Scientist: The target is a bacterial YCII-related domain-containing protein: MSRYRLVVLSEPTAGKEDEYNEWYDQQHLGDLVAVDGIESAQRFRRVDGLPSEAAQVAPQRYLALYEIETDNIEDVLGDLMKRAGTTAMPISEALDLANATPWVFEEIGEPRKSEPPVS

The starting antibody Fv, numbered sequentially along each chain, is: VH: EVQLQQSGPELVKPGASVKISCKASGYTFTNTAINWVKQSHGKNLEWIGLIFPYDGKTRYNQKFKGKATLTVDKSSRTAYMELLSLTSEDSAVYYCARSIFFIGLFDVWGAGTTVTVSS VL: DIQMTQTTSSLSASLGDRVTISCRASQDEDLPVHWYQQKPDGTVNLLIFYASLKHSGVPSRFSGSGSGTDYSLTISNLEQEDIATYFCQQADFDGVTFGGGTKLEIK

Folding the sequences together gives this model.
């Protein structure tokens, strides 16, 4: 099996941020992890106010990261595409669809972790 | 503003080929697929295929394999469709359209390119 | 293969009317359905996606509904600018299919 990350930057529709976050947290993440091969889902909010020389500012305020483990990434993406917009995976009007950008990355090495202190 | 600018009308002879273009602006060109759609006599819409600008991978409607060839030039942010061995049945308006997350949801369309094949 | 049928190819109505355009999908599972508006000048816009969601900037008089094999687009207060051809569309991983279109005219 291979491991992947589905990386989705997205933005709420203007004036619908509360509805967007509620739908994402209460419905959408659960629907995503129900897809066979999607192992986990986690959301993040953009950190604002950083010096521009330190980090480029993403145009979207929100990130969702999905861990995928599969023998065939196209099967997982195909299943996701088939579900989206159906009763299995409702999509909200509070998602600014035109401003959503998904990417898929394949893992190319083992995670490197900081060493724990000497115990 | 997201825009797709298509090349102008083409008048061509049977047996020739034609290459039409679709230039993208206002978004990250490599993030989404460019689709091509044929409209015959102002009525039927037929999906021709798509190309993913990031890696140039294509997917074709079986009906158009051997008729259409899709390519991209990332540096000019332009997608191309070449139509081969033209006949009067190829006279149509051809649209490019970008798809967001999923194949088959077209949120931005070009204005269309009229191809007229006359003997 | 997916097939989409719009049995009404042309429809005439008066300003202010409520108009319903129908679309039937083949005997597949519940797949996403989208609606496009093609103006007389050829301009095509996404109108409704995932059966019932309005695209940004679409007037409130437009609505979509349906599931399974039966879908509809409703215009609740027809205006002159709504003269257009309306296409339903469905897709899966293998490809994209459009309905035959319904041309809406004002009488």
């Amino acid at each position: 099996m291979s491991r992947y990350r589905l990386v989705v930057l997205s933005e709420p529709t203007a004036g619908k941020e509360d509805e967007y976050n509620e739908w994402y947290d209460q419905q959408h993440l659960g629907d995503l992890v129900a897809v066979d091969g999607i192992e986990s889902a986690q959301r993040f909010r953009r950190v604002d106010g950083l010096p521009s020389e330190a980090a480029q500012v993403a145009p979207q305020r929100y990130l969702a990261l999905y861990e995928i483990e599969t023998d065939n990434i196209e099967d997982v993406l195909g299943d996701l595409m088939k579900r989206a917009g159906t009763t299995a995976m409702p999509i909200s009007e509070a998602l600014d669809l035109a401003n959503a950008t998904p990417w898929v990355f394949e893992e190319i090495g083992e995670p490197r972790k900081s060493e724990p202190p000497v115990s | 503003e997201v825009q797709l600018q298509q090349s102008g009308p083409e008048l061509v002879k049977p047996g020739a080929s034609v290459k039409i273009s679709c230039k993208a602006s206002g978004y990250t060109f490599t993030n989404t697929a460019i689709n091509w759609v044929k409209q015959s006599h102002g009525k039927n819409l037929e999906w021709i295929g798509l190309i993913f600008p990031y890696d140039g991978k294509t997917r074709y409607n079986q009906k158009f394999k051997g008729k259409a060839t899709l390519t991209v030039d990332k540096s000019s942010r332009t997608a191309y469709m070449e139509l081969l061995s033209l006949t009067s049945e190829d006279s149509a308006v051809y649209y490019c359209a970008r798809s967001i997350f999923f194949i088959g949801l077209f949120d931005v369309w070009g204005a269309g390119t009229t191809v007229t094949v006359s003997s | 293969d997916i097939q989409m049928t719009q049995t009404t190819s042309s429809l005439s109505a008066s300003l202010g009317d409520r108009v319903t355009i129908s679309c039937r999908a083949s005997q597949d599972e519940d797949l996403p359905v989208h609606w496009y508006q093609q103006k007389p000048d050829g301009t095509v816009n996404l109108l409704i996606f995932y059966a019932s969601l309005k695209h940004s900037g679409v007037p409130s008089r437009f609505s979509g509904s349906g599931s399974g094999t039966d879908y509809s687009l409703t215009i609740s207060n027809l205006e002159q600018e709504d003269i257009a051809t309306y296409f339903c569309q469905q897709a899966d991983f293998d490809g994209v299919t459009f309905g035959g279109g319904t041309k809406l005219e004002i009488k």

Colleague: All structures and binding effects here are computed predictions, not laboratory measurements.

Scientist: In the first trial, does heavy Asp107 to Glu cost us any binding?

Colleague: No cost; predicted binding holds. This CDR-H3 residue only grazes target Ala98, and the longer Glu merely brushes Leu97 as well. Heavy Ile100 stops packing against Ala98, with no evident penalty. The starting design remains the parent.

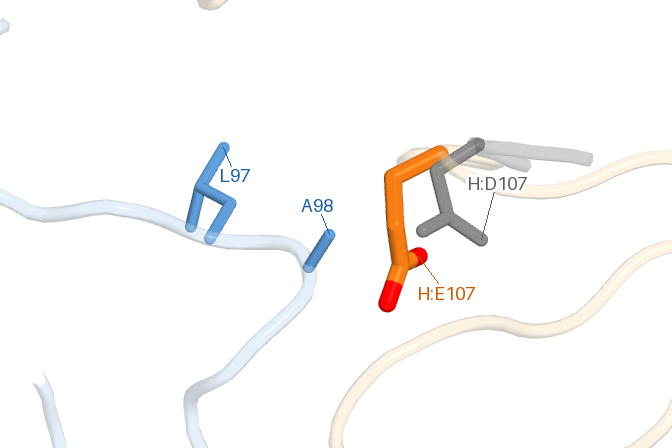
Heavy Asp107 to Glu near target Leu97 and Ala98, with the old side chain gray, the new one orange and target residues blue. Only one of the repeated predictions is pictured each time, with dashes for its possible hydrogen bonds; some don't hold up in repeat predictions, and the text doesn't count them.

Scientist: Sort light Lys54 to Leu into one of three bins: stronger binder, weaker binder, or no change.

Colleague: No change is predicted. In CDR-L2, the backbone of Lys54 hydrogen-bonds to target Glu93, whereas Leu hardly meets that residue. Neither that bond nor the positive charge seems essential. We keep Lys.

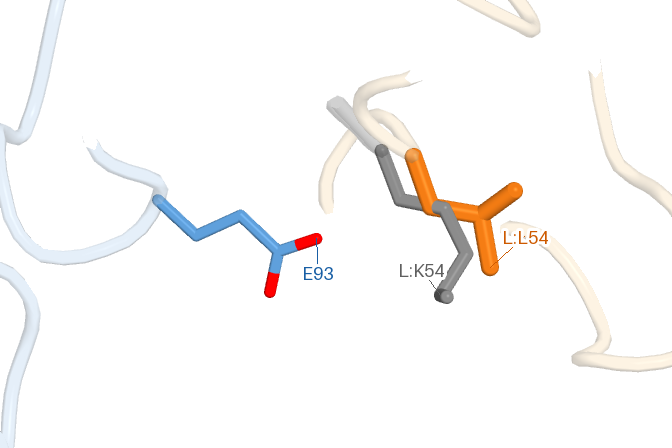
Light Lys54 to Leu beside target Glu93.

Scientist: So if I introduce heavy Arg98 to Trp, does binding go down?

Colleague: No, it holds steady in the model. Arg98, at the base of CDR-H3, just skims target Ala98. Trp finds no lasting contact, and heavy Ile100 again slips off Ala98. The parent stays.

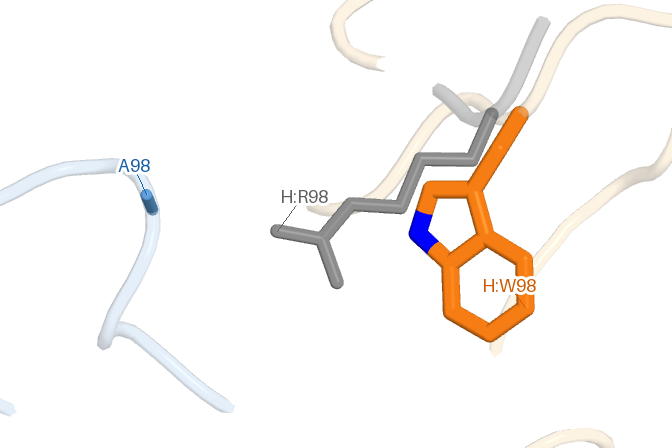
Heavy Arg98 to Trp near target Ala98.

Scientist: Does light Ser52 to Arg cost us anything?

Colleague: No, computed binding is about the same. This CDR-L2 position trades a glancing touch on target Glu93 for one on Gly85. The new charge finds no partner on the target, and Ser stays.

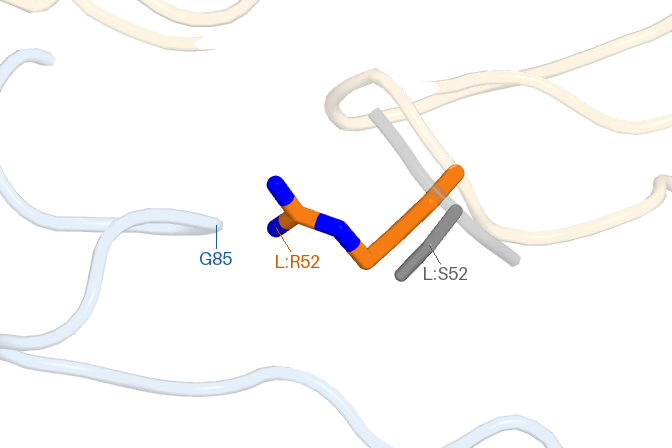
Light Ser52 to Arg near target Gly85.

Scientist: Which bin for heavy Ile100 to Tyr: stronger, weaker or unchanged?

Colleague: Unchanged, by prediction. Tyr preserves this CDR-H3 residue's packing against target Leu97 and Ala98 and adds a hydrogen bond to the Ala98 backbone. However, heavy Phe102 loses contact with target Ala84, so gain and loss may cancel. We keep Ile.

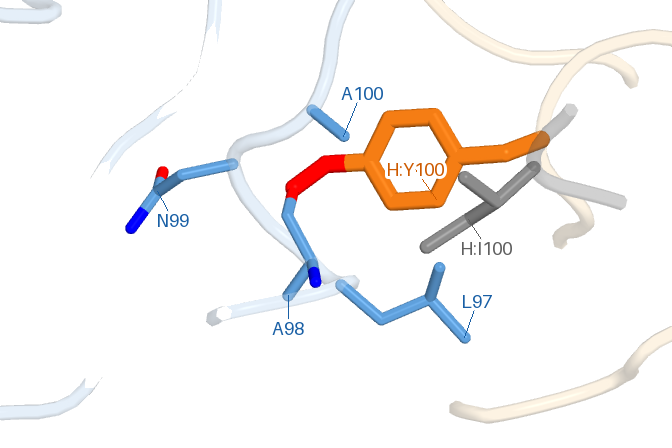
Heavy Ile100 to Tyr beside target Leu97, Ala98, Asn99 and Ala100.

Scientist: If I introduce light Pro32 to Ala, does binding go down?

Colleague: No, predicted binding goes up. Pro32 in CDR-L1 lightly touches target Met81, Lys82 and Ala84, and Ala is just as marginal against Ala84 and Thr86, so the contacts don't explain the gain. Removing proline's rigid ring may let the loop settle better. This design becomes the parent.

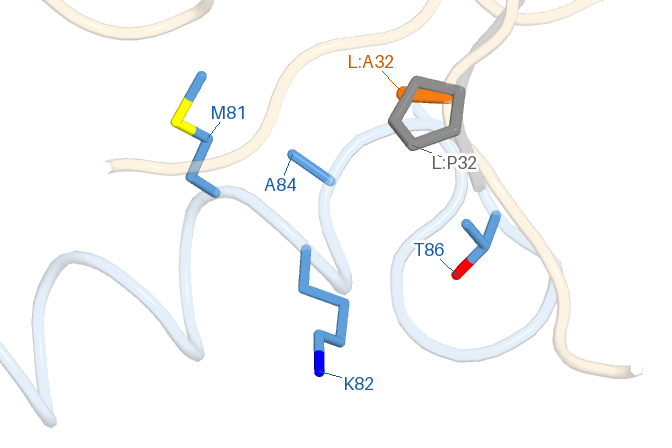
Light Pro32 to Ala with target Met81, Lys82, Ala84 and Thr86.

Scientist: Do light Leu53 to Arg and light Phe93 to Trp together cost us binding?

Colleague: No cost; modelled binding holds. In CDR-L2, Leu53 rests against target Ile91 and Glu93. Arg still lies against Glu93 but swaps the hydrophobic Ile91 contact for hydrogen bonds to the backbone of Ile91 and Ser92. In CDR-L3, Phe93 sits on the target helix at Glu74 and Gly78, and the larger Trp also reaches Leu77. These added contacts bring no net gain, and the pair is left behind.

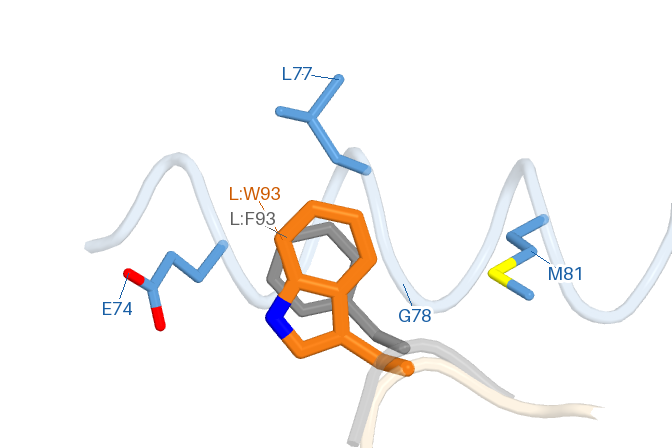
Light Phe93 to Trp against target Glu74, Leu77, Gly78 and Met81.

Scientist: Sort light Tyr50 to Glu: stronger, weaker or no change?

Colleague: A much weaker binder, as predicted. The CDR-L2 tyrosine lies across target Ala84, Gly85, Ile91 and Leu97, a largely nonpolar patch. With Glu, the complex has no reliable predicted arrangement, so I can't describe new contacts. Replacing a broad ring with a charge that is costly to bury probably removes an anchor. Tyr stays.

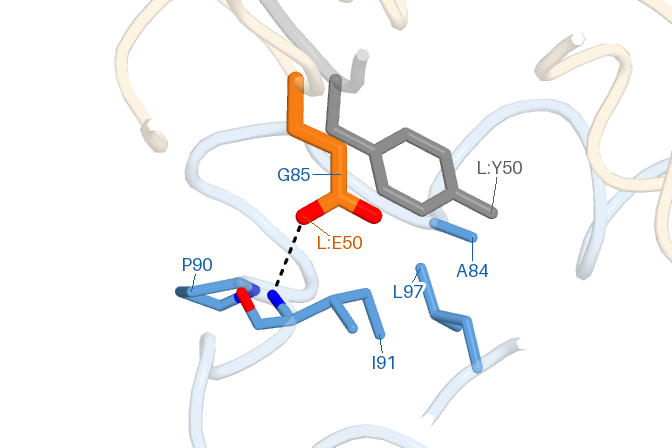
Light Tyr50 to Glu with target Ala84, Gly85, Pro90, Ile91 and Leu97.

Scientist: With light Phe93 to Met, does binding drop?

Colleague: No, it is expected to hold steady. Met keeps the contact with target Gly78 but gives up Glu74. A flexible hydrophobic chain apparently serves about as well as Phe here, and the parent stands.

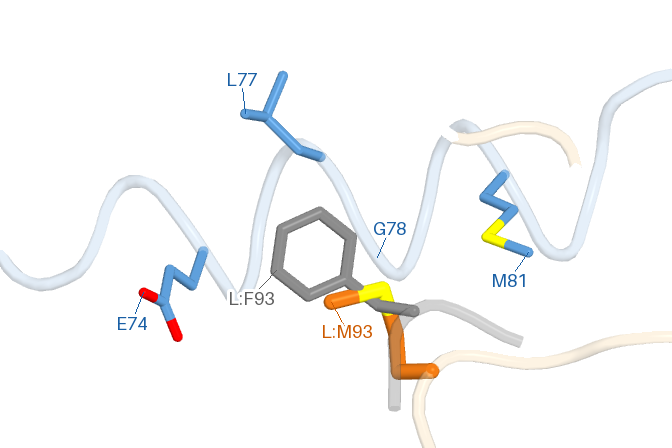
Light Phe93 to Met against target Glu74, Leu77, Gly78 and Met81.

Scientist: Does light Phe93 to Trp on its own cost us anything?

Colleague: No, it gains predicted binding. Trp covers target Glu74 and Gly78 as Phe does, extends to Leu77, and hydrogen-bonds to Glu74. Its indole offers a wider face and an NH donor, which Phe and Met both lack. That bond is absent when light Arg53 is also present, suggesting that Arg53 offsets the benefit. The Trp93 design is the new parent.

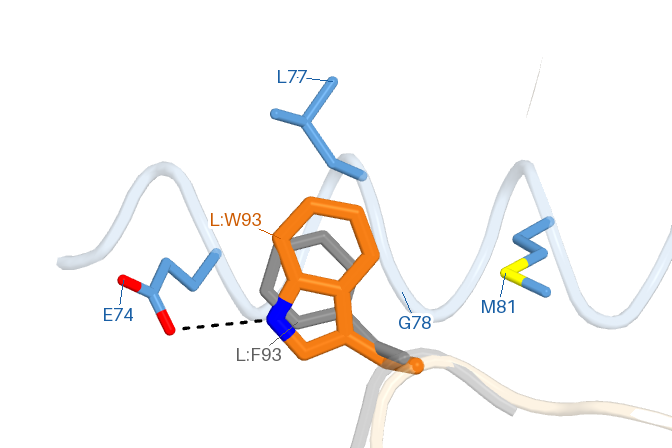
Light Phe93 to Trp with target Glu74, Leu77, Gly78 and Met81.

Scientist: Which bin for heavy Phe102 to Leu together with light Asp92 to Tyr?

Colleague: Weaker, and by a large predicted margin. In CDR-H3, Phe102 packs against target Leu80, while Leu shifts to Met81. In CDR-L3, Asp92 grazes Met81, while Tyr makes no stable contact. Neighboring light Trp93 picks up Met81 but loses its hydrogen bond to Glu74. That disturbance may matter, but I can't assign it to either change. We keep the parent.

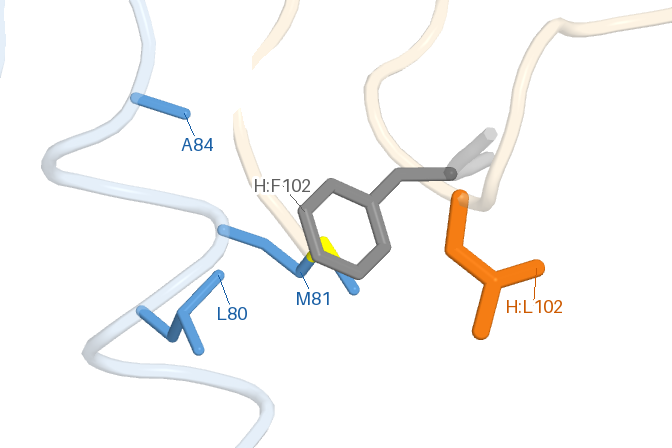
Heavy Phe102 to Leu near target Leu80, Met81 and Ala84.

Scientist: If I introduce light Asp30 to Gln, does binding go down?

Colleague: Yes, predicted binding drops. Both residues, in CDR-L1, lie against target Thr86 and hydrogen-bond to Thr87, so the contacts leave the loss unexplained. Asp's shorter reach or negative charge may suit this spot better, and we retain it.

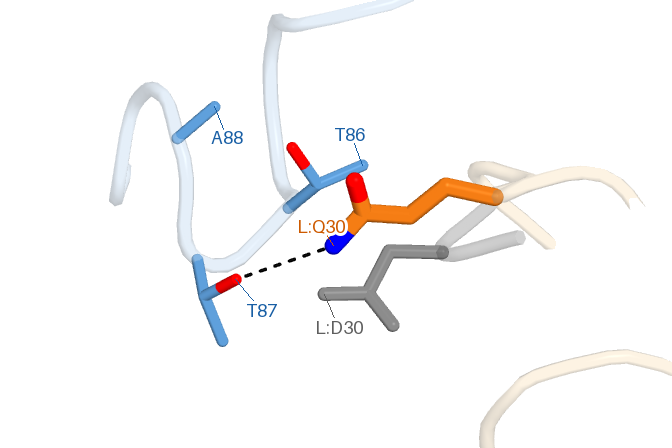
Light Asp30 to Gln beside target Thr86, Thr87 and Ala88.

Scientist: Do heavy Phe102 to Asp and light Leu31 to Tyr cost us binding?

Colleague: Yes, binding is lost in the model. Asp gives up the packing on target Leu80 and scarcely reaches Met81. In CDR-L1, position 31 moves from brushing Thr86 to brushing Gly85. Heavy Asn31 gains contact with target Trp103, and light Asp30 bonds to the Thr87 backbone, but light Trp93 loses its hold on Glu74 entirely. A charge facing the nonpolar side of the helix is a plausible cause, though the changes aren't separated. Neither is kept.

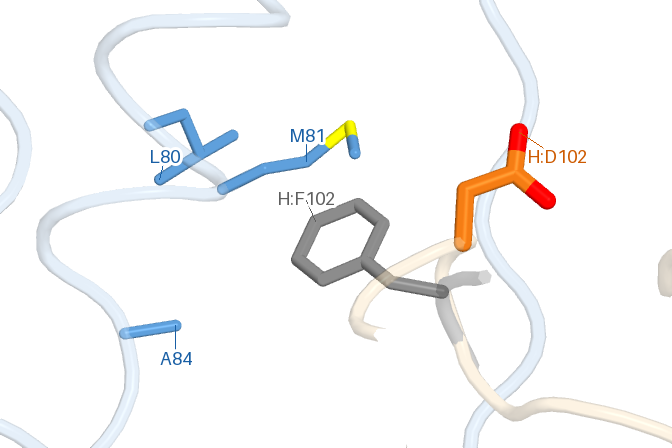
Heavy Phe102 to Asp near target Leu80, Met81 and Ala84.

Scientist: Stronger, weaker or no change for heavy Asn31 to Gln?

Colleague: No change in computed binding. In this parent, the CDR-H1 asparagine has no persistent target contact, and the longer Gln only skims Thr101 and Trp103. The position seems peripheral, and Asn stays.

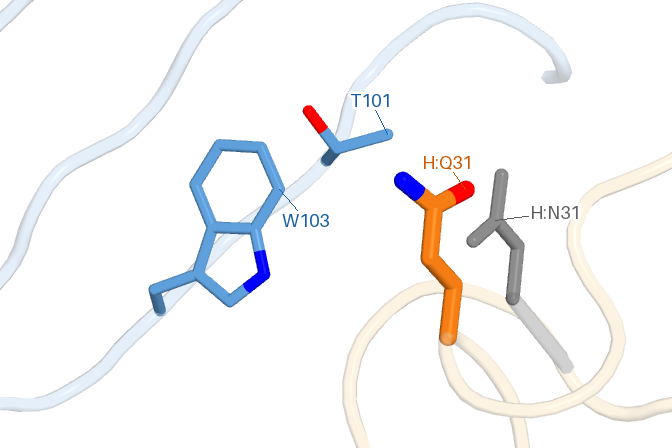
Heavy Asn31 to Gln near target Thr101 and Trp103.

Scientist: And with light Phe49 to Leu, does binding fall?

Colleague: No, the prediction holds steady. This framework residue packs against target Leu97 either way, so a hydrophobic side chain seems sufficient, with or without a ring. The parent keeps Phe.

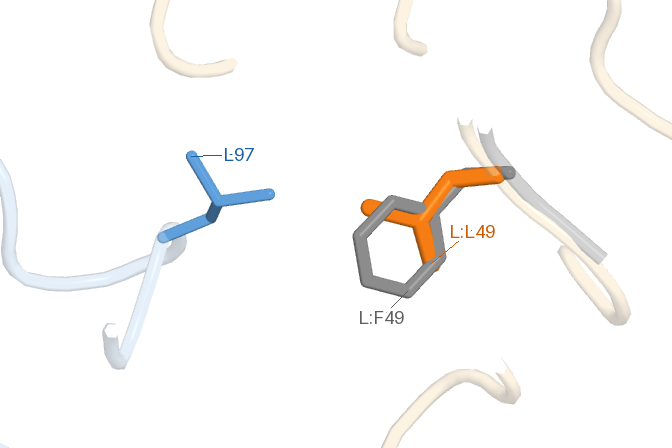
Light Phe49 to Leu against target Leu97.

Scientist: Do heavy Ile100 to Arg and heavy Phe102 to Leu together cost us anything?

Colleague: No, they bring a large predicted gain. Where Ile100 packs against target Leu97 and Ala98, Arg keeps the Ala98 packing and hydrogen-bonds to the backbone of Leu97, Ala98 and Ala100. Its guanidinium group is well suited to a loop's exposed carbonyls. Position 102 leaves Leu80 for Leu77 and Pro102.

The neighbors shift too: heavy Phe101 trades target Leu97 and Ala100 for Val104, and heavy Ile103 moves from Met81 to Leu97. CDR-H3 appears to reseat itself. Neither change can take sole credit, and the earlier loss with Leu102 and light Tyr92 suggests that context matters. Both changes carry forward.

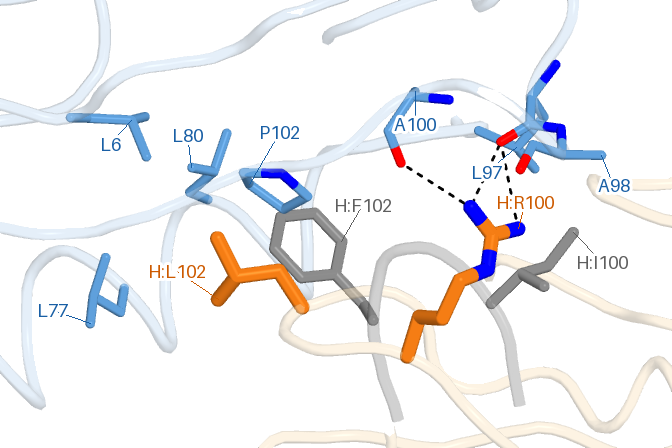
Heavy Ile100 to Arg and Phe102 to Leu with target Leu6, Leu77, Leu80, Leu97, Ala98, Ala100 and Pro102.

Scientist: Which design is best overall?

Colleague: That one, which combines light Pro32 to Ala, light Phe93 to Trp, heavy Ile100 to Arg and heavy Phe102 to Leu. It is predicted to bind far better than the start, with a confidently modelled interface.

Its sequence is: VH: EVQLQQSGPELVKPGASVKISCKASGYTFTNTAINWVKQSHGKNLEWIGLIFPYDGKTRYNQKFKGKATLTVDKSSRTAYMELLSLTSEDSAVYYCARSRFLIGLFDVWGAGTTVTVSS VL: DIQMTQTTSSLSASLGDRVTISCRASQDEDLAVHWYQQKPDGTVNLLIFYASLKHSGVPSRFSGSGSGTDYSLTISNLEQEDIATYFCQQADWDGVTFGGGTKLEIK

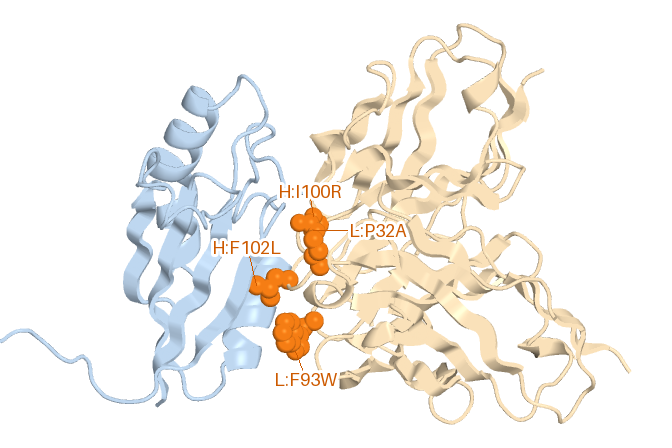
The whole final complex, with the target pale blue, the binder pale orange and side chains that differ from the start as orange spheres.

Scientist: So what does this target want from a binder?

Colleague: The predictions favor hydrophobic cover with well-placed hydrogen bonds. In the heavy chain, that means Arg100 bonding to the target backbone around Ala98, paired with Leu102 against Leu77 and Pro102. Nonpolar Phe101 and Ile103 flank Leu102, covering target Pro102, Val104 and Leu97.

In the light chain, they favor aromatic Tyr50 over target Ala84, Gly85 and Ile91, Trp93 along the helix with a bond to Glu74, and Ala over Pro at 32. Hydrophobic residues at 49 and 53 meet target Leu97 and Ile91. Acidic residues fit CDR-L1, where Asp30 bonds to target Thr87 and Glu29 forms a salt bridge with Lys82.

They argue against Glu at light 50, Gln at light 30, and combinations that pull light Trp93 away from target Glu74. Simply enlarging side chains at the rim brings no predicted gain.